The surface that the nanobody covered on HmoA, a heme-degrading monooxygenase from an unclassified Acinetobacter, ran along a helix and spilled onto the neighbouring strands. The helix offered aliphatic side chains near one end and a more polar stretch of serine, glutamine, arginine and histidine further along.

Target sequence: MNFVVIFKAKIKNIDDEYVILASQMRHKAMHDYHCIKFESYQEKDNEVSLSYWSRLEDIQAWRQDTQHLYAQQKGRLSWYDTYSIEVCQIQRAYQSE

Starting nanobody: QLQLVESGGGLVQAGGSLRLSCTASGSTLDMGWFRQGPGKEREFVAYILWDGGRTYYADSVKGRFTISRDNAKNTLYLQMNSLKSEDTAVYYCAALPRDDPNFLHVWGKGTRVTVSS

Folding the sequences together gives this model.
């Protein structure tokens, strides 16, 4: 895992489509675009999602996916008040025994 | 093609409890419960990720409903407590098949829950 994409959002509204499309996008990223791991956390209206990748090229390909672009547009118009995306290189990793 | 079969619906008094089950004919990823009340649009109820570690609930059911899954039995559950008349709906199971190339959810035919006051 060389890269992490950090997505943060303040949720405005959740409907059926949000839940279903989020599930589709999560699994498409892992199966079709080589996303290694996807973690999501929510507290009240705040969501944080972490996706882990080996290559920047895979992240870029994922960003251009037509279904993903549609999901992002719906997020901007309907689901999120605010959001941010950070693409970070992992310089060092450590985990407990 | 993945098949989903819901069970456990019925008539119950307000304040009562029901447990819904949904059995899948094969391996699934994320699964959830949705409902459609009379004259209303379908709405989200509860959702559980493929690894069982993350659950999501609609605000209207938080604290009263509990979603869970048993992957060994390919079965999803919804424990519904403190039922209210507004919980009256057809409850649908939805699941993402493990091997669907388009990651499209499959839906059950639903089980009816009626909460009388």
């Amino acid at each position: 895992m060389n890269f992490v994409v950090i997505f943060k959002a303040k949720i405005k509204n959740i409907d059926d489509e949000y839940v279903i499309l989020a599930s589709q996008m999560r699994h498409k990223a892992m199966h079709d675009y080589h996303c290694i791991k996807f973690e999501s956390y929510q507290e009240k209206d705040n969501e944080v999602s972490l996706s882990y990748w080996s290559r920047l090229e895979d992240i870029q390909a994922w960003r251009q996916d037509t279904q993903h672009l549609y999901a992002q547009q719906k997020g901007r118009l309907s689901w999120y008040d605010t959001y941010s995306i950070e693409v970070c290189q992992i310089q060092r990793a450590y985990q407990s025994e | 093609q993945l098949q989903l079969v819901e069970s456990g619906g019925g008539l119950v008094q307000a304040g009562g409890s029901l447990r819904l089950s949904c059995t899948a004919s094969g391996s699934t990823l994320d699964m959830g419960w949705f409902r459609q009340g009379p004259g209303k649009e379908r709405e989200f109820v509860a959702y559980i990720l493929w690894d069982g570690g993350r659950t999501y609930y609609a605000d209207s059911v938080k604290g009263r409903f509990t979603i869970s899954r048993d992957n060994a039995k390919n079965t999803l559950y919804l424990q519904m407590n403190s039922l209210k008349s507004e919980d009256t709906a057809v409850y649908y199971c939805a699941a993402l098949p493990r091997d669907d190339p388009n990651f499209l959810h499959v839906w059950g035919k639903g089980t009816r829950v009626t909460v009388s006051s």

Residues are numbered sequentially along each chain, not by an antibody scheme. All structures and changes in binding described here were predicted, and none was measured.

At the start, the binder's Phe34, Phe44, Tyr47, His105 and Trp107 covered the target's Val19 and Ile20, and its Arg42 formed a salt bridge with target Asp16. Binder Asp30 engaged the target's Ser23, Arg26 and His27, while binder Phe103 lay over the far end of the helix. Each trial made one or more replacements in the incumbent, the best design so far, and was judged against it.

In trial 1, Asp51Tyr was expected to hurt binding and was dropped. The aspartate had made no steady contact, whereas the tyrosine rested against the target's His27 and Met30. Binder Trp50 lost its own contact with His27, however, so the new ring may have gained its place at a neighbour's expense.

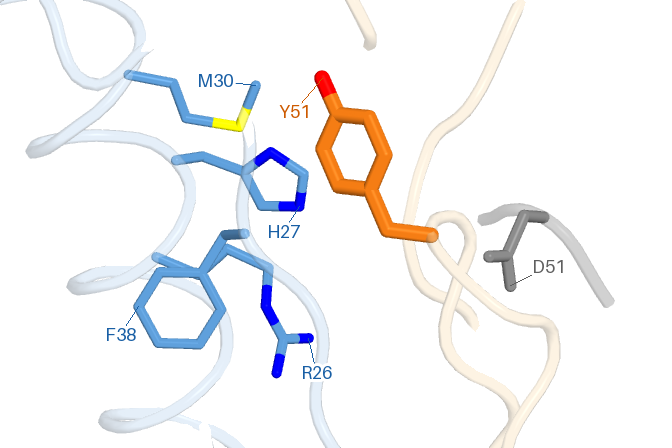
Asp51Tyr with the old binder laid onto the new pose, showing the old side chain in gray, the new one in orange and target Arg26, His27, Met30 and Phe38 in blue. These views use one predicted model apiece and draw its polar contacts as dashes; the text goes by what most predictions agree on, which may be fewer bonds.

Trial 2 combined Leu29Ser, Phe103Trp, Leu104Tyr and His105Leu, and was expected to hurt badly. Binder Leu29 and Phe103 had both leaned on target His27, His105 had covered target Ile20, and Leu104 had only grazed the helix. The variant could not be placed reliably on the target, so no single replacement could be blamed.

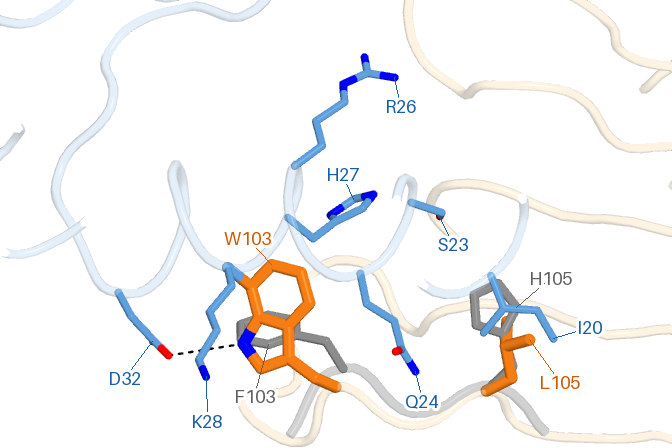
Phe103Trp and His105Leu, with target residues including Ile20, Gln24 and His27.

Phe103Tyr, alone in trial 3, was expected to make little difference, and the starting design remained the incumbent. The tyrosine kept the backbone hydrogen bond to target Gln24 and the packing on His27, Lys28, His31 and Asp32, adding packing on Gln24 and a hydrogen bond to Asp32. A bond at an interface rim competes with water, which may be why it earned so little.

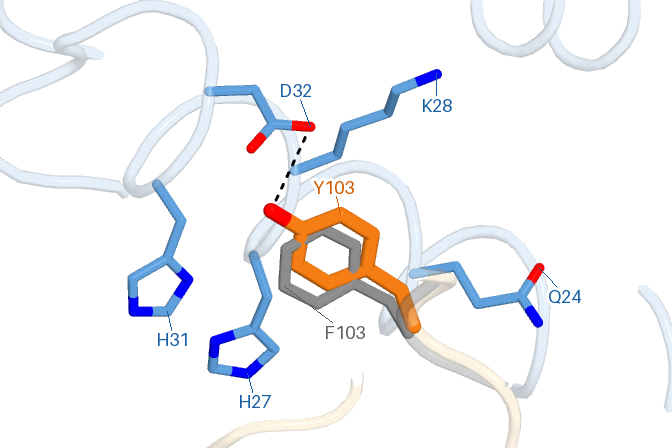
Phe103Tyr beside target Gln24, His27, Lys28, His31 and Asp32.

Trial 4 brought together Leu49Phe, Asp51Tyr, Arg54Asn and Phe103Tyr. The set was expected to help greatly and became the incumbent. Where Leu49 had reached only target Arg26, the broader phenylalanine also covered Val19, Ala22 and Ser23. Tyr51 lay along the target's Arg26, His27, Met30 and His31, with a backbone hydrogen bond to Arg26 and a further bond to His31. Asn54 exchanged the arginine's contacts with target Ser40 and Tyr41 for a hydrogen bond to Arg26, and Tyr103 sat as in trial 3.

Elsewhere, binder Gly52 formed a main-chain hydrogen bond with target Phe38, binder Phe44 reached target Ile14 and Asp15, and binder Asp30 lost its salt bridge to Arg26. Since neither tyrosine had helped alone, the gain probably depended on Phe49, Asn54 or their cooperation with the tyrosines.

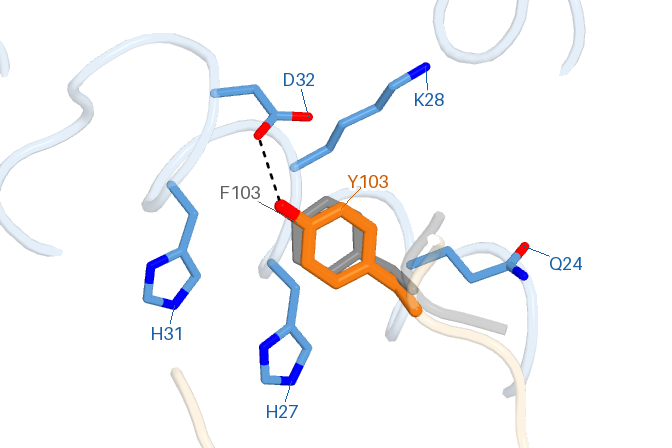
Phe103Tyr as made in trial 4, with target Gln24, His27, Lys28, His31 and Asp32.

Asp30Thr, in trial 5, was expected to hurt severely. The aspartate had nestled against the target's Ser23 and His27 and hydrogen-bonded to both, but with threonine no dependable binding arrangement emerged. A neutral side chain that branches close to the backbone probably could not stand in for the carboxylate.

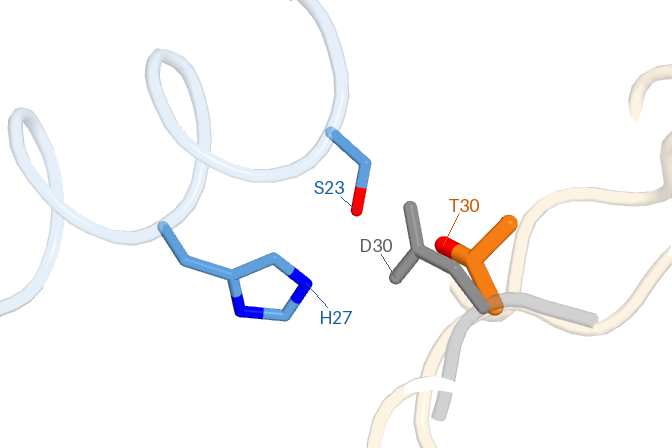
Asp30Thr near target Ser23 and His27, with the variant laid onto the earlier design's pose.

Trial 6 made Asp30Gly, Asn54Ser and Leu96Ile, which together were expected to hurt greatly. They removed the aspartate, shortened the side chain that had bonded to target Arg26 and reshaped one that had touched target His27. The resulting complex was too uncertain to read. Trial 5 made the loss of Asp30 a plausible cause, though it was not isolated here.

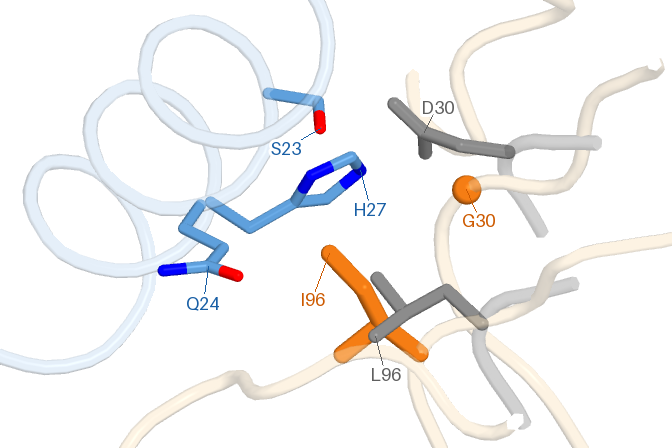
Asp30Gly and Leu96Ile beside target Ser23, Gln24 and His27.

In trial 7, Phe49His, Gly52Ala, Asn102Thr and Tyr103Phe were expected to hurt by a wide margin, and the binder's position became uncertain. Histidine put a more polar ring where Phe49 had covered the helix, and alanine added bulk where Gly52 had met the backbone of target Phe38. These seemed likelier causes than the others, since Asn102 had scarcely touched the target and the two rings at binder position 103 had been comparable earlier.

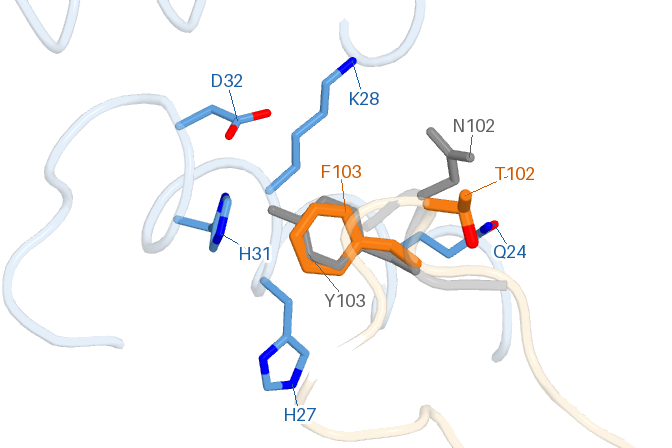
Tyr103Phe and Asn102Thr, with target Gln24, His27, Lys28, His31 and Asp32.

Tyr56Arg, in trial 8, was expected neither to help nor to hurt and was not kept. The tyrosine had packed against the target's Ile14, Tyr18 and Gln42 and hydrogen-bonded to Glu47. Arginine retained Tyr18 and Gln42 and bonded to Gln42 instead. Binder Asn54 gained contact with target Ser40, but Asp30 and Tyr103 lost some packing, and binder Asp59 approached the like-charged target Asp45. Gains and losses may have cancelled.

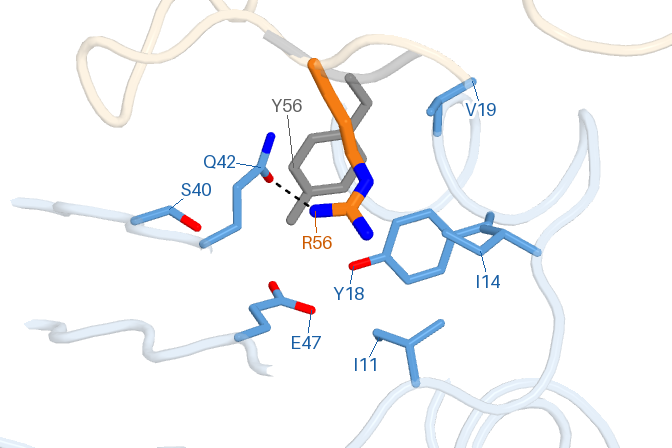
Tyr56Arg among target residues including Ile14, Tyr18, Gln42 and Glu47.

Trial 9 tested Tyr103Val, which was expected to hurt. The tyrosine had spanned the target helix from Gln24 to Asp32, while valine reached only His27. The binder's Leu29, Asp30 and Trp50 also lost interactions with that histidine, suggesting that the ring had both covered the helix and steadied its neighbours.

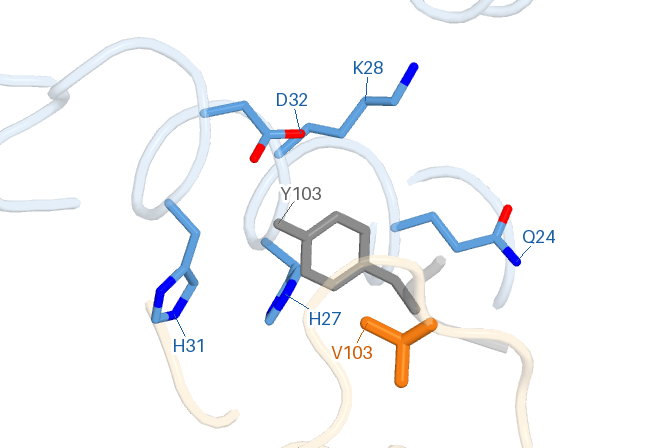
Tyr103Val beside target Gln24, His27, Lys28, His31 and Asp32.

Tyr47Trp, Tyr51Asn, Asn102Leu and Tyr103Ser made up trial 10 and were expected to hurt heavily. Small polar groups replaced the rings around target His27, and a bulkier ring replaced the tyrosine that had hydrogen-bonded to target Ser23. Any of these could have mattered, but there was no trustworthy complex from which to judge.

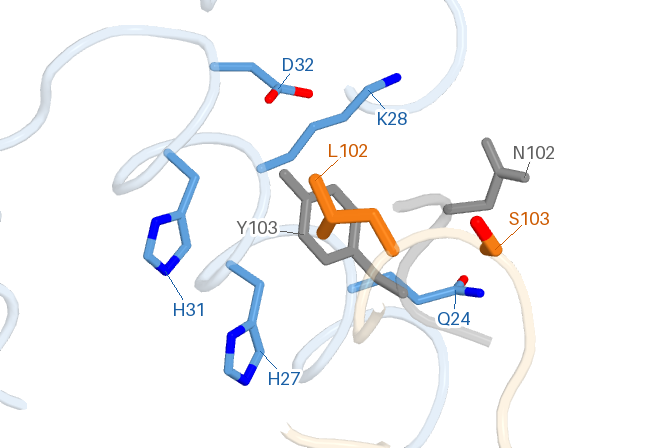
Tyr103Ser and Asn102Leu near target Gln24, His27 and Asp32, with the variant laid onto the earlier design's pose.

Trial 11 introduced Leu29Ala, Tyr56Arg and Leu104Asn. This combination was expected to help, and it succeeded the trial 4 design as incumbent. Arg56 now formed a salt bridge with target Glu47, to which the tyrosine had offered a hydrogen bond, and it both packed against and bonded to Tyr18 and Gln42. Ala29 largely withdrew from target His27, and Asn104, like the leucine, only brushed target Gln24. The charge pairing may have contributed, but Tyr56Arg alone had been neutral, so the credit belonged to the set.

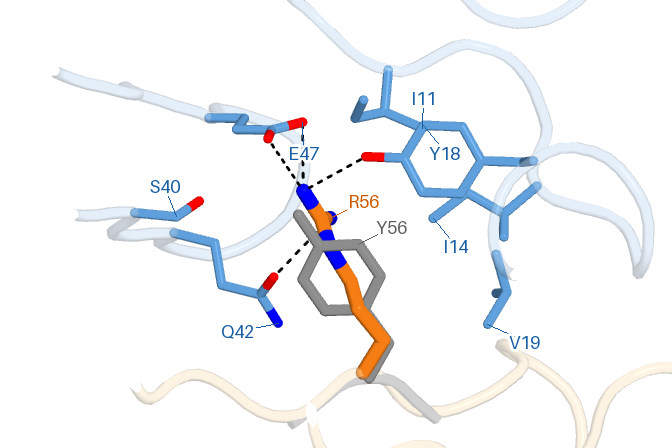
Tyr56Arg as made in trial 11, with target residues including Tyr18, Gln42 and Glu47.

In trial 12, Leu96Val was expected to help and was carried forward. The leucine had rested on target His27, whereas the shorter valine hardly reached Ser23. Binder Tyr103 gained target Ser23 and gave up Lys28, while His27 lost its hydrogen bond from binder Asp30 and its contact with Trp50. These changes, mostly losses, did not explain the improvement.

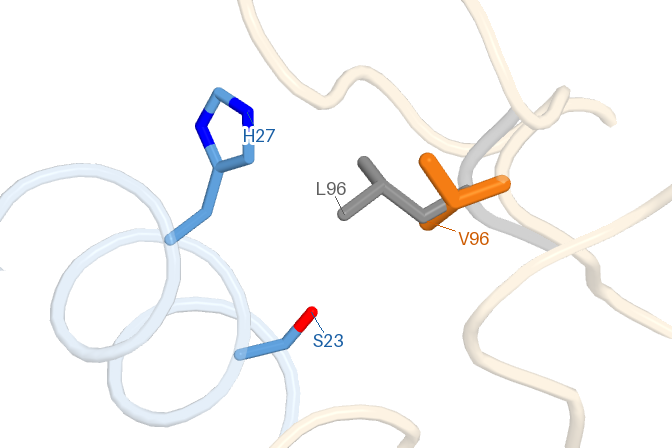
Leu96Val near target Ser23 and His27.

Asn102Tyr, in trial 13, was expected to leave binding much as it was, and the incumbent stood. Both side chains merely skimmed target Gln24, so the ring apparently had little to work with. Binder Arg56 gained a hydrogen bond to target Ser40 but also came near the positive charge of Arg26.

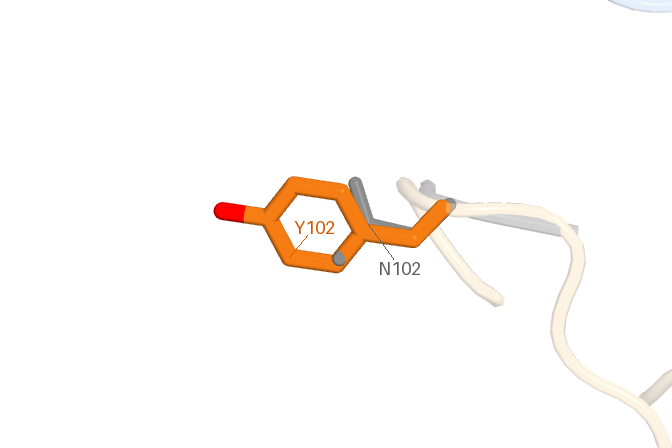
Asn102Tyr, with no target residue close enough to be drawn.

Trial 14 combined Phe49Arg, Tyr51Asp and Tyr103Phe and was expected to hurt sharply. No convincing placement of the binder was found. Phe49 and Tyr51 had covered the target helix from Val19 to Met30, and charged side chains probably suited that stretch poorly, with the new arginine liable to be repelled by target Arg26.

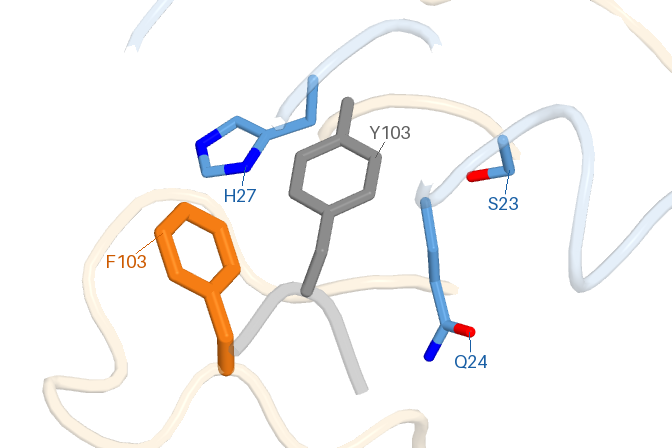
Tyr103Phe near target Ser23, Gln24 and His27, with the variant laid onto the earlier design's pose.

Arg56Trp followed in trial 15 and was expected to hurt. Tryptophan lay against the target's Tyr18, Val19 and Ala22 and still bonded to Gln42, but the salt bridge to Glu47 and the hydrogen bond to Tyr18 were gone. The binder's Phe34 also lost target Val19 and Ile20, and its Phe44 lost Asp15, so the bulky ring may have disturbed the nearby packing.

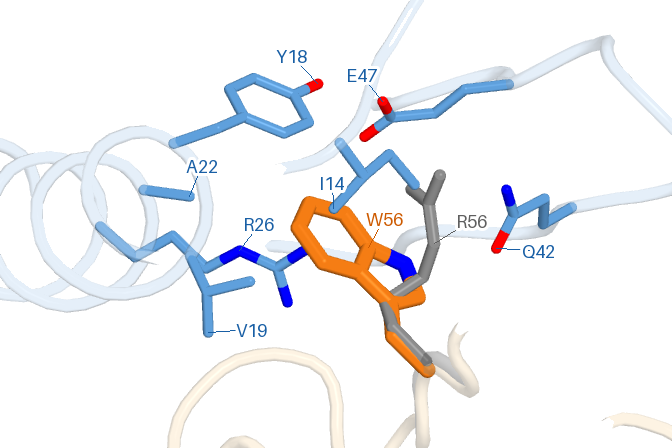
Arg56Trp among target residues including Tyr18, Val19, Ala22, Gln42 and Glu47.

Trial 16 joined Thr28Phe to the reversions Tyr51Asp, Arg56Tyr and Val96Leu, and was expected to hurt greatly. Binder position 28 made no lasting contact before or after, and Tyr56 and Leu96 resumed their earlier contacts. Asp51 kept none of the tyrosine's hold on the helix, while binder Phe49 lost target Val19 and Asn54 lost its bond to Arg26. The loss of Tyr51 was the most conspicuous change, though the other reversions may have added to the cost.

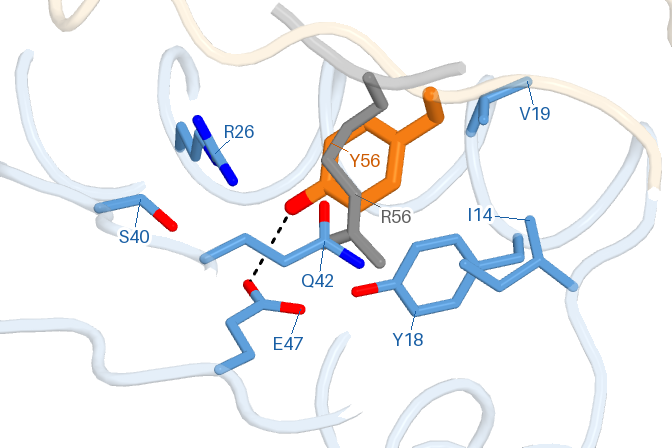
Arg56Tyr with target residues including Ile14, Tyr18, Gln42 and Glu47.

On its own, in trial 17, Tyr51Asp was expected to hurt severely. The aspartate formed a salt bridge with target Arg26, but the ring's packing on Arg26, His27 and Met30 and its bond to His31 disappeared. Binder Phe49 and Asn54 suffered the same losses as in trial 16. Tyrosine had thus been a liability in the starting design and was a major asset here, perhaps because it fitted well only alongside those two neighbours.

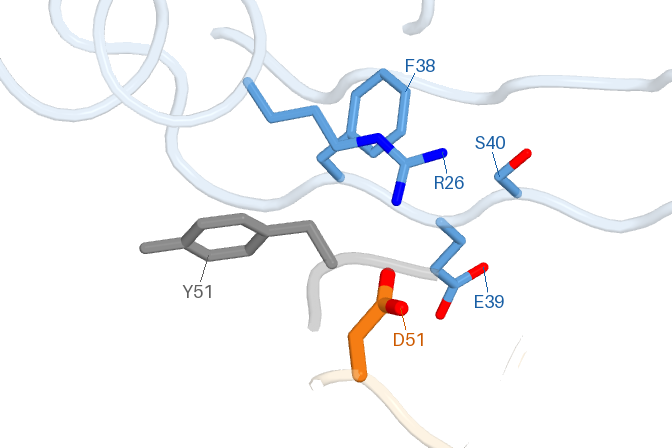
Tyr51Asp near target Arg26, Phe38, Glu39 and Ser40, with the old binder laid onto the new pose.

Tyr47Arg, Phe49Tyr and Gly52Phe, made together in trial 18, were expected to hurt badly and left the binding geometry unresolved. Tyr47 and Phe49 had both covered target Val19 and Ser23, where a new charge or hydroxyl could be costly to bury. Gly52 had just grazed the target's Arg26, Phe38 and Glu39, and there may have been no room for a ring.

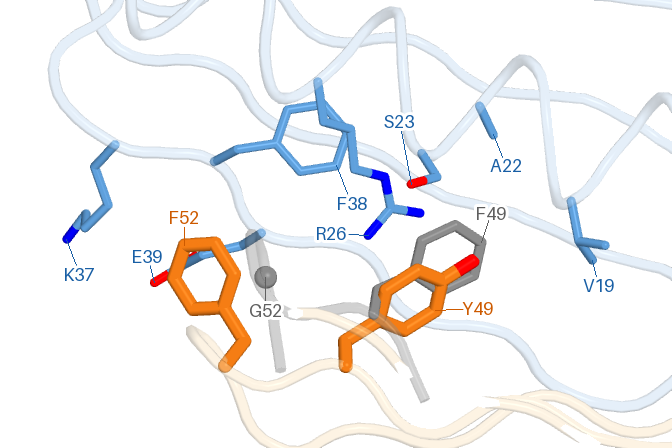
Gly52Phe and Phe49Tyr near target Val19, Arg26, Phe38 and Glu39, with the variant laid onto the earlier design's pose.

In trial 19, Arg56Lys was expected to have no appreciable effect and was not adopted. Lysine kept the packing on target Tyr18 and the hydrogen bond to Gln42 but lacked the salt bridge to Glu47. Binder Asp30 regained its bond to target His27, and Tyr103 traded target Ser23 for Lys28 and His31. Either the salt bridge was worth little or these shifts made up for it.

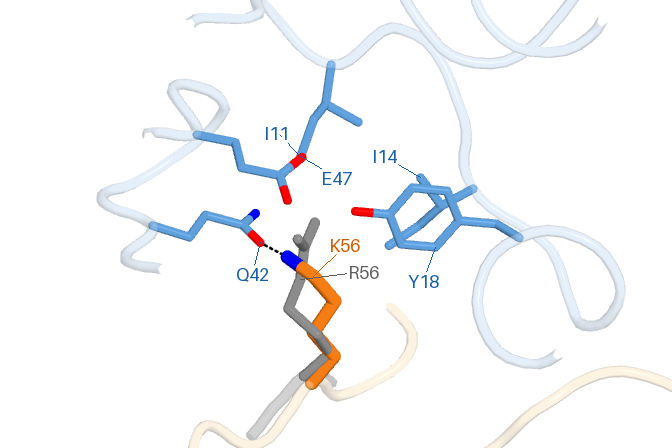
Arg56Lys beside target Ile11, Ile14, Tyr18, Gln42 and Glu47.

The best design overall came from trial 12 and carried Leu29Ala, Leu49Phe, Asp51Tyr, Arg54Asn, Tyr56Arg, Leu96Val, Phe103Tyr and Leu104Asn. It was predicted to bind far better than the start, with a confidently modelled interface.

Final nanobody: QLQLVESGGGLVQAGGSLRLSCTASGSTADMGWFRQGPGKEREFVAYIFWYGGNTRYADSVKGRFTISRDNAKNTLYLQMNSLKSEDTAVYYCAAVPRDDPNYNHVWGKGTRVTVSS

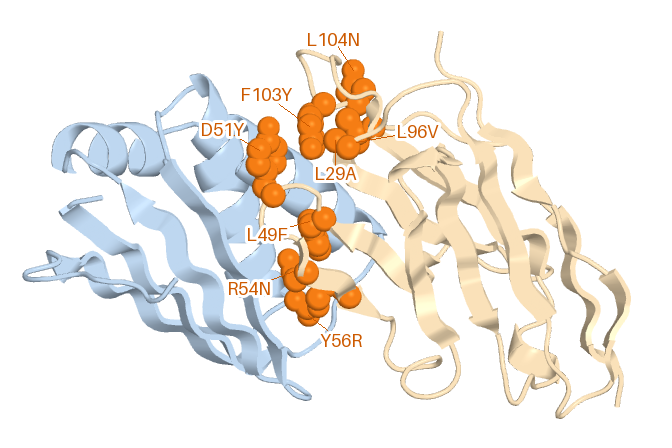
The whole final complex, with the target in pale blue, the binder in pale orange and the side chains that differ from the start as orange spheres.

The predictions favored a binder that laid aromatic rings along the target helix. The binder's Phe34, Phe44, Tyr47, His105 and Trp107 covered the patch around target Val19 and Ile20, with binder Arg42 pairing with Asp16 beside it, although none was tested alone. Further along, the preference was for Tyr51 against target Arg26, His27 and Met30, in the company of Phe49 and Asn54, and for tyrosine or phenylalanine at binder position 103. Around these rings, the predictions favored Asp30 bonding to target Ser23, the smaller valine at position 96, and arginine or lysine at position 56 facing target Tyr18 and Gln42. They disfavored threonine at 30, tryptophan at 56, valine at 103 and, once its neighbours had changed, aspartate at 51. Enlarging Gly52 or making Phe49 more polar also looked risky, though these were tried only in combinations.